The binder covers a mostly helical face of an HPt domain-containing protein from Desulfovibrio, where hydrophobic side chains lie among charged ones. Every structure and binding outcome here is computed, not measured.

Target: MEYLDYRATLKRLMNDVEFVGELYTTFLDTYDTRINHILELMDACAYDALWKEAHGLKGASGTINAARLQACALELEEAARAQDAEALRLLRPRFAEVCHETAAHIRQWLVTHGDADAQINGD

Starting binder: MSILEELEEQYDDARDQLQVVREMIKSGKYDKMELLDAAAGIIDEMDKLEYKIDVVEGKSGHGHRRRR

A model of the two together, with the target as the first chain:
């Protein structure tokens, strides 16, 4: 299972590399806020808000073919719906790792294929 | 009018809507998370229409979408 299947995303968007880059940039621009919010909801065991946020992340991850993140978001949604605090606690380190690795793969793709080098590098 | 022509028109309309969302993203005036969700919905609709078009064209033995 890949962190980022960018070829599938290109195919869905008629091989429009520029649009895929814009979609990835938009995903990353919202990412830190989205992930930090989910982590706060997990720590607070705020089940109702958490499954809604996890559901949204699952959809967004699916759109960009980020299969590992999508699978984690599904597990998180299921744990929140079940009000399973132990499952959330066990998921937290793996969710954080998958979030980090997914963002890294997106940034690497943008460096290689996009014109967003100045934005990503921060240099 | 043919079912194929109706499906192709719906696909073209969805593609036009996706381009509008793309321009809204570029403008920076809108909530990016809402726009990302909107794009996801439109892309899913395009996938569904593409499947339906392939089924209709597969009965003709070609399996290609026609845009024109």
């Amino acid at each position: 299972m890949e962190y980022l299947d960018y070829r599938a995303t290109l195919k869905r968007l008629m091989n429009d590399v520029e649009f895929v880059g814009e979609l990835y940039t938009t995903f990353l621009d919202t990412y830190d806020t989205r992930i930090n919010h989910i982590l706060e909801l997990m720590d607070a065991c705020a089940y109702d808000a958490l499954w809604k946020e996890a559901h949204g992340l699952k959809g967004a991850s699916g759109t960009i073919n980020a299969a590992r993140l999508q699978a984690c978001a599904l597990e998180l949604e299921e744990a929140a719906r079940a009000q399973d605090a132990e499952a959330l606690r066990l998921l937290r380190p793996r969710f954080a790792e998958v979030c980090h690795e997914t963002a890294a793969h997106i940034r690497q793709w943008l460096v290689t294929h996009g014109d967003a080098d100045a934005q990503i590098n921060g240099d | 009018m043919s079912i194929l022509e109706e499906l192709e028109e719906q696909y073209d309309d969805a593609r036009d809507q996706l381009q509008v969302v793309r321009e809204m993203i570029k403008s920076g005036k809108y909530d990016k998370m809402e726009l990302l969700d909107a794009a996801a919905g439109i892309i899913d609709e395009m996938d569904k229409l593409e499947y339906k078009i392939d089924v209709v064209e597969g009965k003709s033995g070609h399996g290609h979408r026609r845009r024109r």

The binder has two helices and a tail. Each variant is made from, and compared with, the best design so far, the incumbent.

## Positions 11 and 44

Is binding preserved with Y11I and D44H? Yes, essentially, by prediction. Neither position, one on each helix, holds a steady target contact before or after, which probably explains the tolerance. The starting design stays.

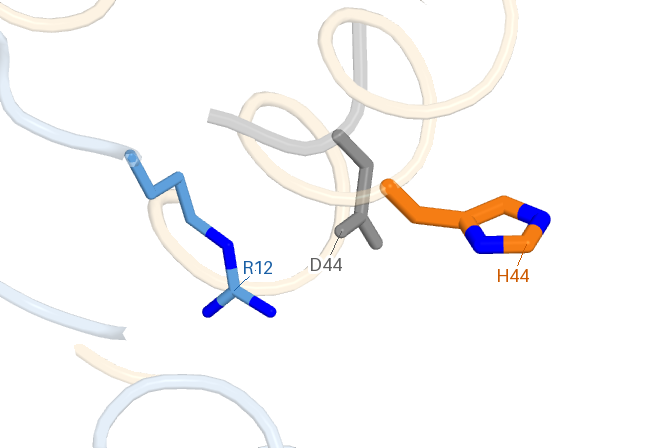
D44H near target R12, with the old side chain gray, the new one orange and target residues blue. Each close-up shows one of several predicted models, with close polar atoms joined by dashes; the text counts only contacts that most of the models share.

## Positions 18 and 47

Do L18V and D47E improve, impair or maintain binding? They likely impair it severely, leaving no reliable docking. Binder L18 packs against target F19, and binder D47 forms a salt bridge with target R12. Both replacements keep the chemistry but change the reach, which may matter at either site.

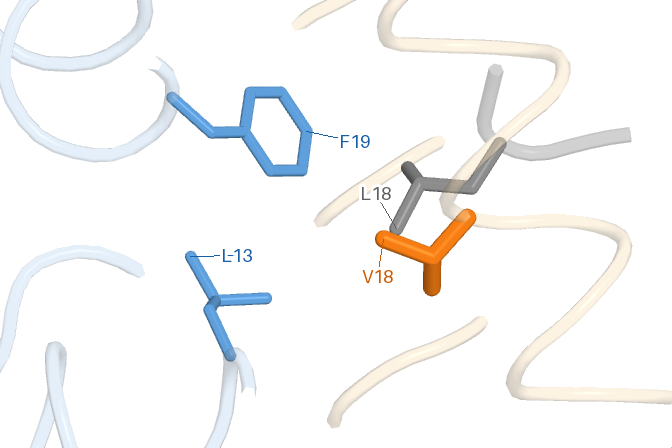
L18V with target L13 and F19.

## Positions 18, 22 and 36

Do L18F, R22W and L36F make a weaker binder? Yes, far weaker in the prediction, with no dependable placement. Tryptophan cannot reproduce binder R22's salt bridges to target D16, E18 and E22. The new phenylalanines may also crowd target F19 and F27, where the leucines fit.

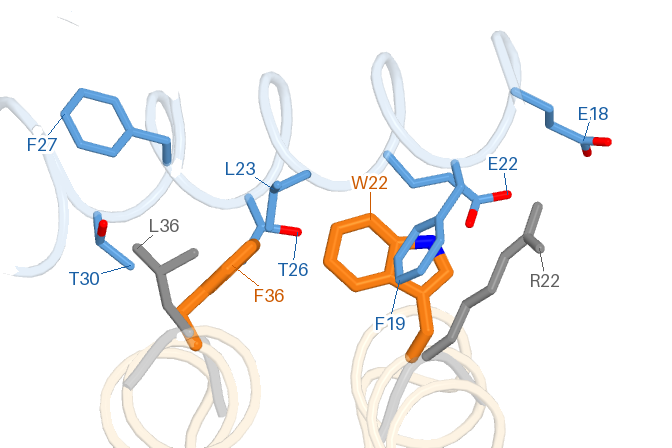
R22W and L36F laid onto the incumbent's pose, with target E18, F19, E22 and F27.

## Positions 37 and 47

Does binding survive D37E and D47N? No, it is predicted to fall sharply, and the binding mode becomes uncertain. These second-helix aspartates pair with target R34 and R12, respectively. Lengthening one and neutralizing the other may disturb both salt bridges.

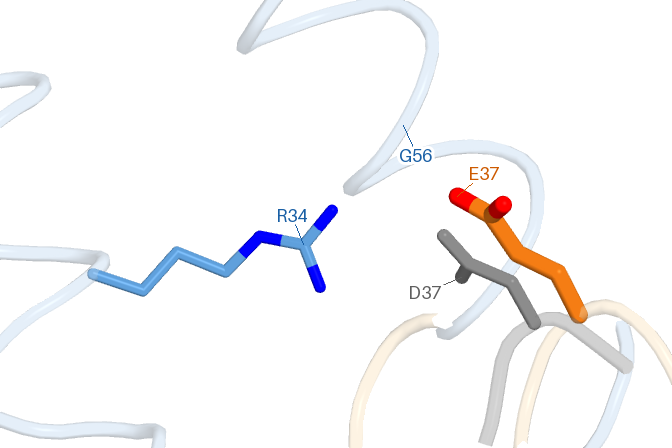
D37E with target R34 and G56.

## Positions 44, 47 and 67

What should we expect from D44E, D47N and R67M? Likely impaired binding. Binder N47 only grazes target R12, while positions 44 and 67 still lack steady contacts. The lost salt bridge is the plausible cause, although binder I43 gains packing against that arginine.

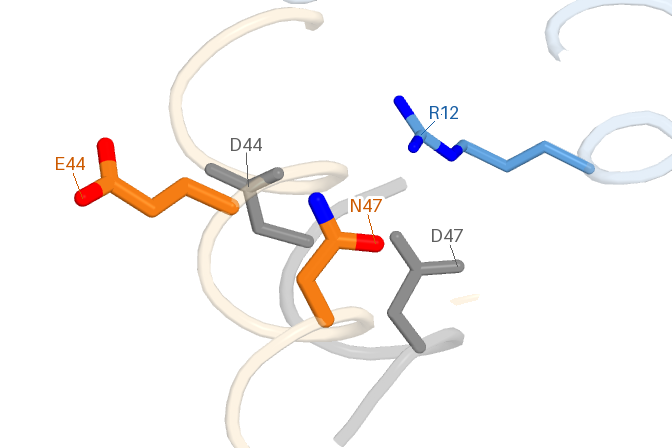
D47N and D44E with target R12.

## Positions 22 and 36

Is the binder weaker with R22E and L36M? Yes, much weaker as modelled, without a trustworthy complex. Glutamate brings negative charge to the target's acidic cluster, suggesting repulsion. Methionine's effect on packing against target F27 cannot be separated from that.

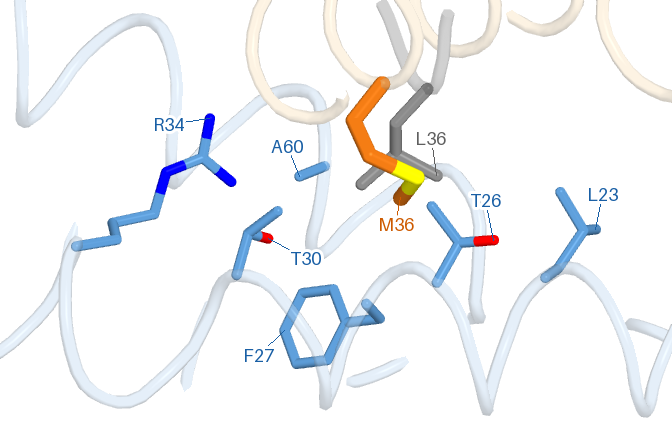
L36M with target L23, T26, F27 and T30.

## Positions 15, 40 and 46

Is binding preserved with R15I, A40K and M46F? No, the predicted loss is large. Binder I15 keeps the packing on target M14, and F46 newly brushes target R12. Binder K40 lies against target G59, G62 and T63, where alanine scarcely reached T63, but binder D37 loses its bridge to target R34. A long, charged side chain may fit poorly here, though no replacement is isolated.

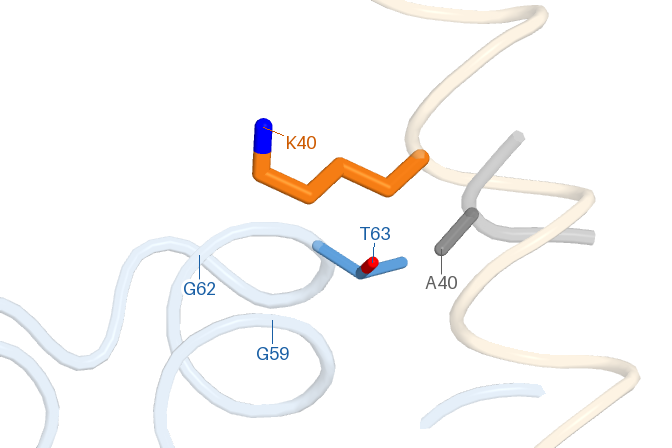
A40K with target G59, G62 and T63.

## Positions 15 and 22

Do R15Y and R22L help, harm or maintain binding? They likely harm it greatly, and no convincing docking emerges. Tyrosine could plausibly pack on target M14 as binder R15 does. Leucine, however, offers the target's acidic cluster no charge, making it the stronger suspect.

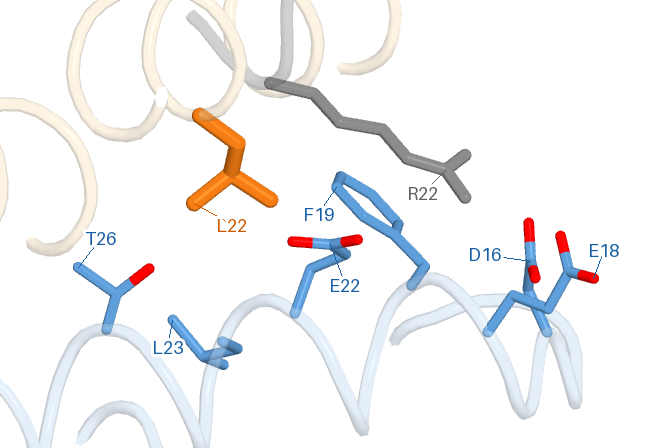
R22L with target D16, E18, F19 and E22.

## Positions 18, 22 and 44

Do L18K, R22G and D44N weaken the binder? No, predicted binding is about equivalent. Glycine gives up arginine's salt bridges, but binder K18 bridges to target D16 and packs on target L13, M14 and F19, perhaps compensating. Binder N44 stays out of contact.

The binder shifts, gaining packing through its Y11, V21 and I25 while losing the bridge to target R34. The starting design remains the incumbent.

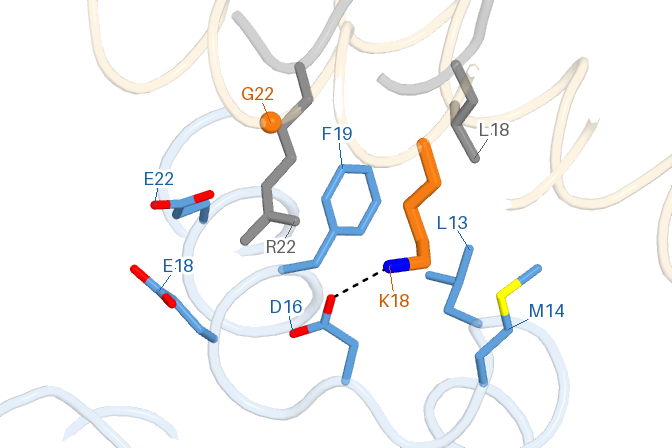
L18K and R22G with target L13, M14, D16 and F19.

## Positions 25, 33 and 67

Does binding hold with I25S, M33Y and R67I? No, it drops steeply in the prediction, with no credible placement. Serine offers less surface to target T26, and rigid tyrosine may not fit target T30 and R34 as methionine does. Tail position 67 has no steady contact to lose.

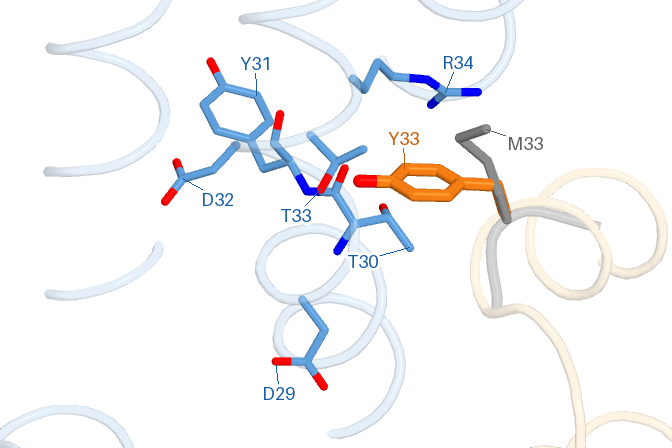
M33Y laid onto the incumbent's pose, with target T30 and R34.

## Positions 22 and 32

How would you expect R22T and K32I to affect binding? They likely impair it badly, leaving the complex uncertain. Both remove positive charges, one facing the target's acidic cluster and one paired with target D29, and nothing replaces them.

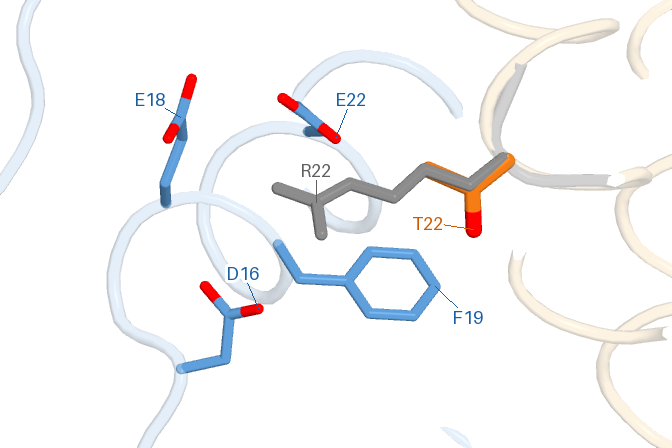
R22T laid onto the incumbent's pose, with target D16, E18, F19 and E22.

## Positions 22 and 26

Do R22M and K26L give a weaker binder? Yes, a far weaker one by prediction, with no reliable docking. Methionine might mimic arginine's packing on target F19, but not its salt bridges. Replacing binder K26, which just grazes target E22, removes another charge nearby.

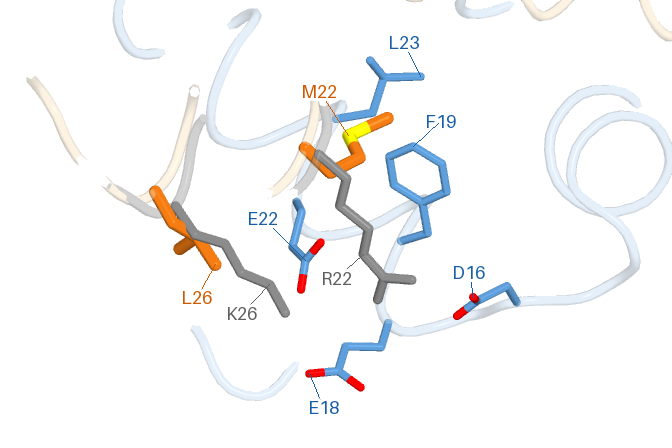
R22M and K26L laid onto the incumbent's pose, with target D16, E18, F19 and E22.

## Positions 15 and 26

Is binding preserved with R15Y and K26Q? Preserved and improved, the prediction says. Binder Y15 keeps the packing on target M14, while Q26 hydrogen-bonds to and packs against target E22, a closer engagement than lysine's. Binder I43 also gains contact with target R12 and T63. The replacements share the credit, and this variant becomes the incumbent.

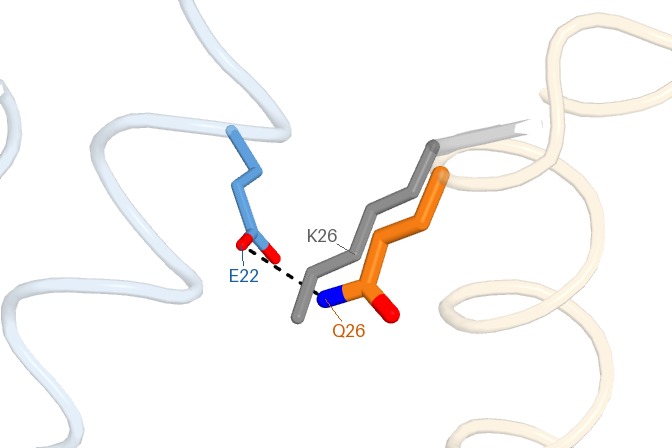
K26Q with target E22.

## Positions 26, 40 and 67

Do Q26R, A40V and R67N improve, impair or maintain binding? They likely improve it. Binder R26 trades glutamine's hydrogen bond for salt bridges to target E18 and E22. Binder V40 packs against target G59, A60 and T63, apparently filling space that alanine leaves, while N67 merely brushes target M14.

Binder I43 gains packing on target L13, and binder K32 loses it on target T26. All three replacements carry forward, their separate contributions unknown.

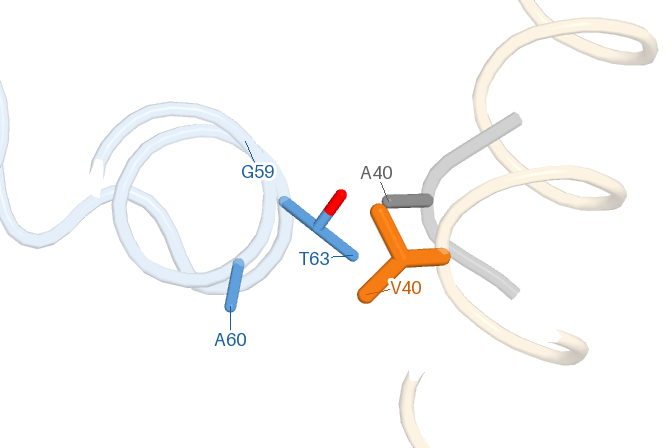
A40V with target G59, A60 and T63.

## Positions 36 and 39

Is the binder weaker with L36M and A39L? Not weaker, just about equivalent as modelled. Binder M36 adds target L23 and T26 to its F27 contact. Binder L39 packs on target F19, L23 and T26, where alanine only grazed L23. Binder I43 loses target L13, perhaps offsetting these gains. The incumbent stays.

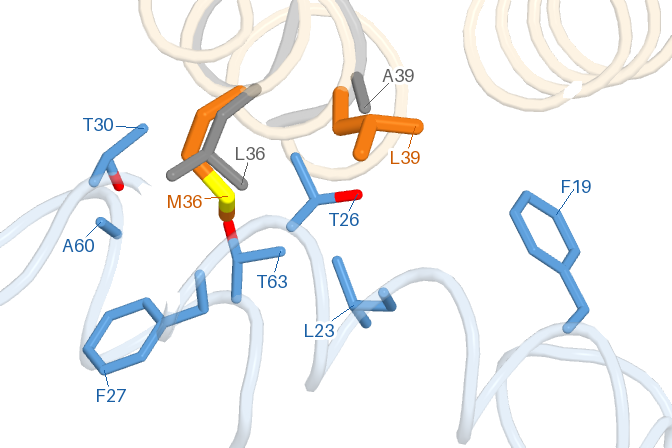
L36M and A39L with target F19, L23, T26 and F27.

## Positions 18, 36 and 66

Does binding survive L18V, L36R and R66E? No, a large loss is predicted, with no dependable placement. Valine may fall short of target F19, and arginine brings charge to the hydrophobic contact with target F27. Binder R66, in the tail, only skims target M14 and seems less important.

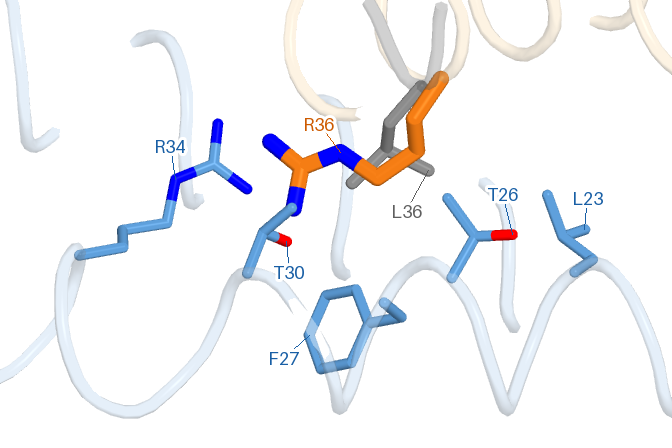
L36R laid onto the incumbent's pose, with target L23, T26, F27 and T30.

## Positions 33, 62 and 64

What is your estimate for M33L, H62S and H64N? They likely maintain binding. Leucine packs on target T30 and R34 as methionine does, and neither tail position makes steady contact before or after. The incumbent stays.

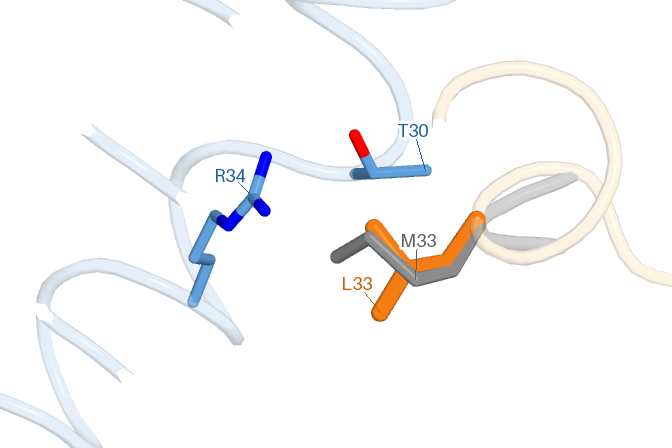
M33L with target T30 and R34.

## What the target wants

The best design carries R15Y, K26R, A40V and R67N. Its modelled interface is confident, and its predicted binding is far better than the starting design's.

Final binder: MSILEELEEQYDDAYDQLQVVREMIRSGKYDKMELLDAAVGIIDEMDKLEYKIDVVEGKSGHGHRRNR

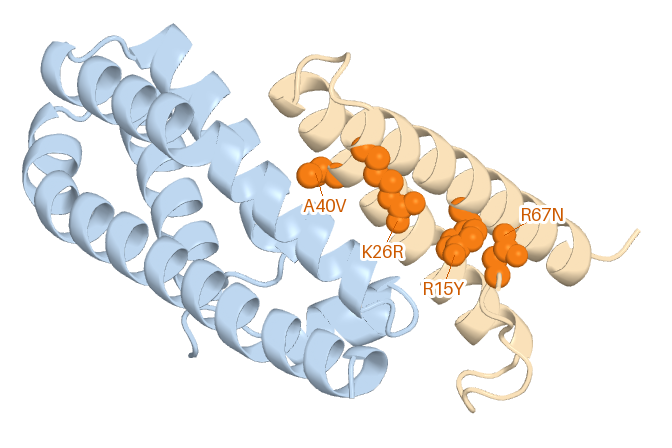
The final complex, with the target pale blue, the binder pale orange and side chains that differ from the start as orange spheres.

On the binder's first helix, the predictions favor arginines at 22 and 26 facing the target's acidic cluster of D16, E18 and E22, leucine at 18 against target F19, and tyrosine at 15 against target M14.

On the second, they favor moderately sized hydrophobic side chains: methionine or leucine at 33 against target T30 and R34, the same at 36 against target F27, valine at 40 against target G59, A60 and T63, and isoleucine at 43 against target R12, L13 and T63. Around these, binder K32, D37 and D47 pair with target D29, R34 and R12, respectively.

The predictions argue against removing positive charge at binder position 22 without supplying it nearby, altering the two bridging aspartates, shortening 18 to valine, or putting aromatic bulk at 33 or 36 or charge at 36 or 40. Because replacements come in groups, each warning remains an inference.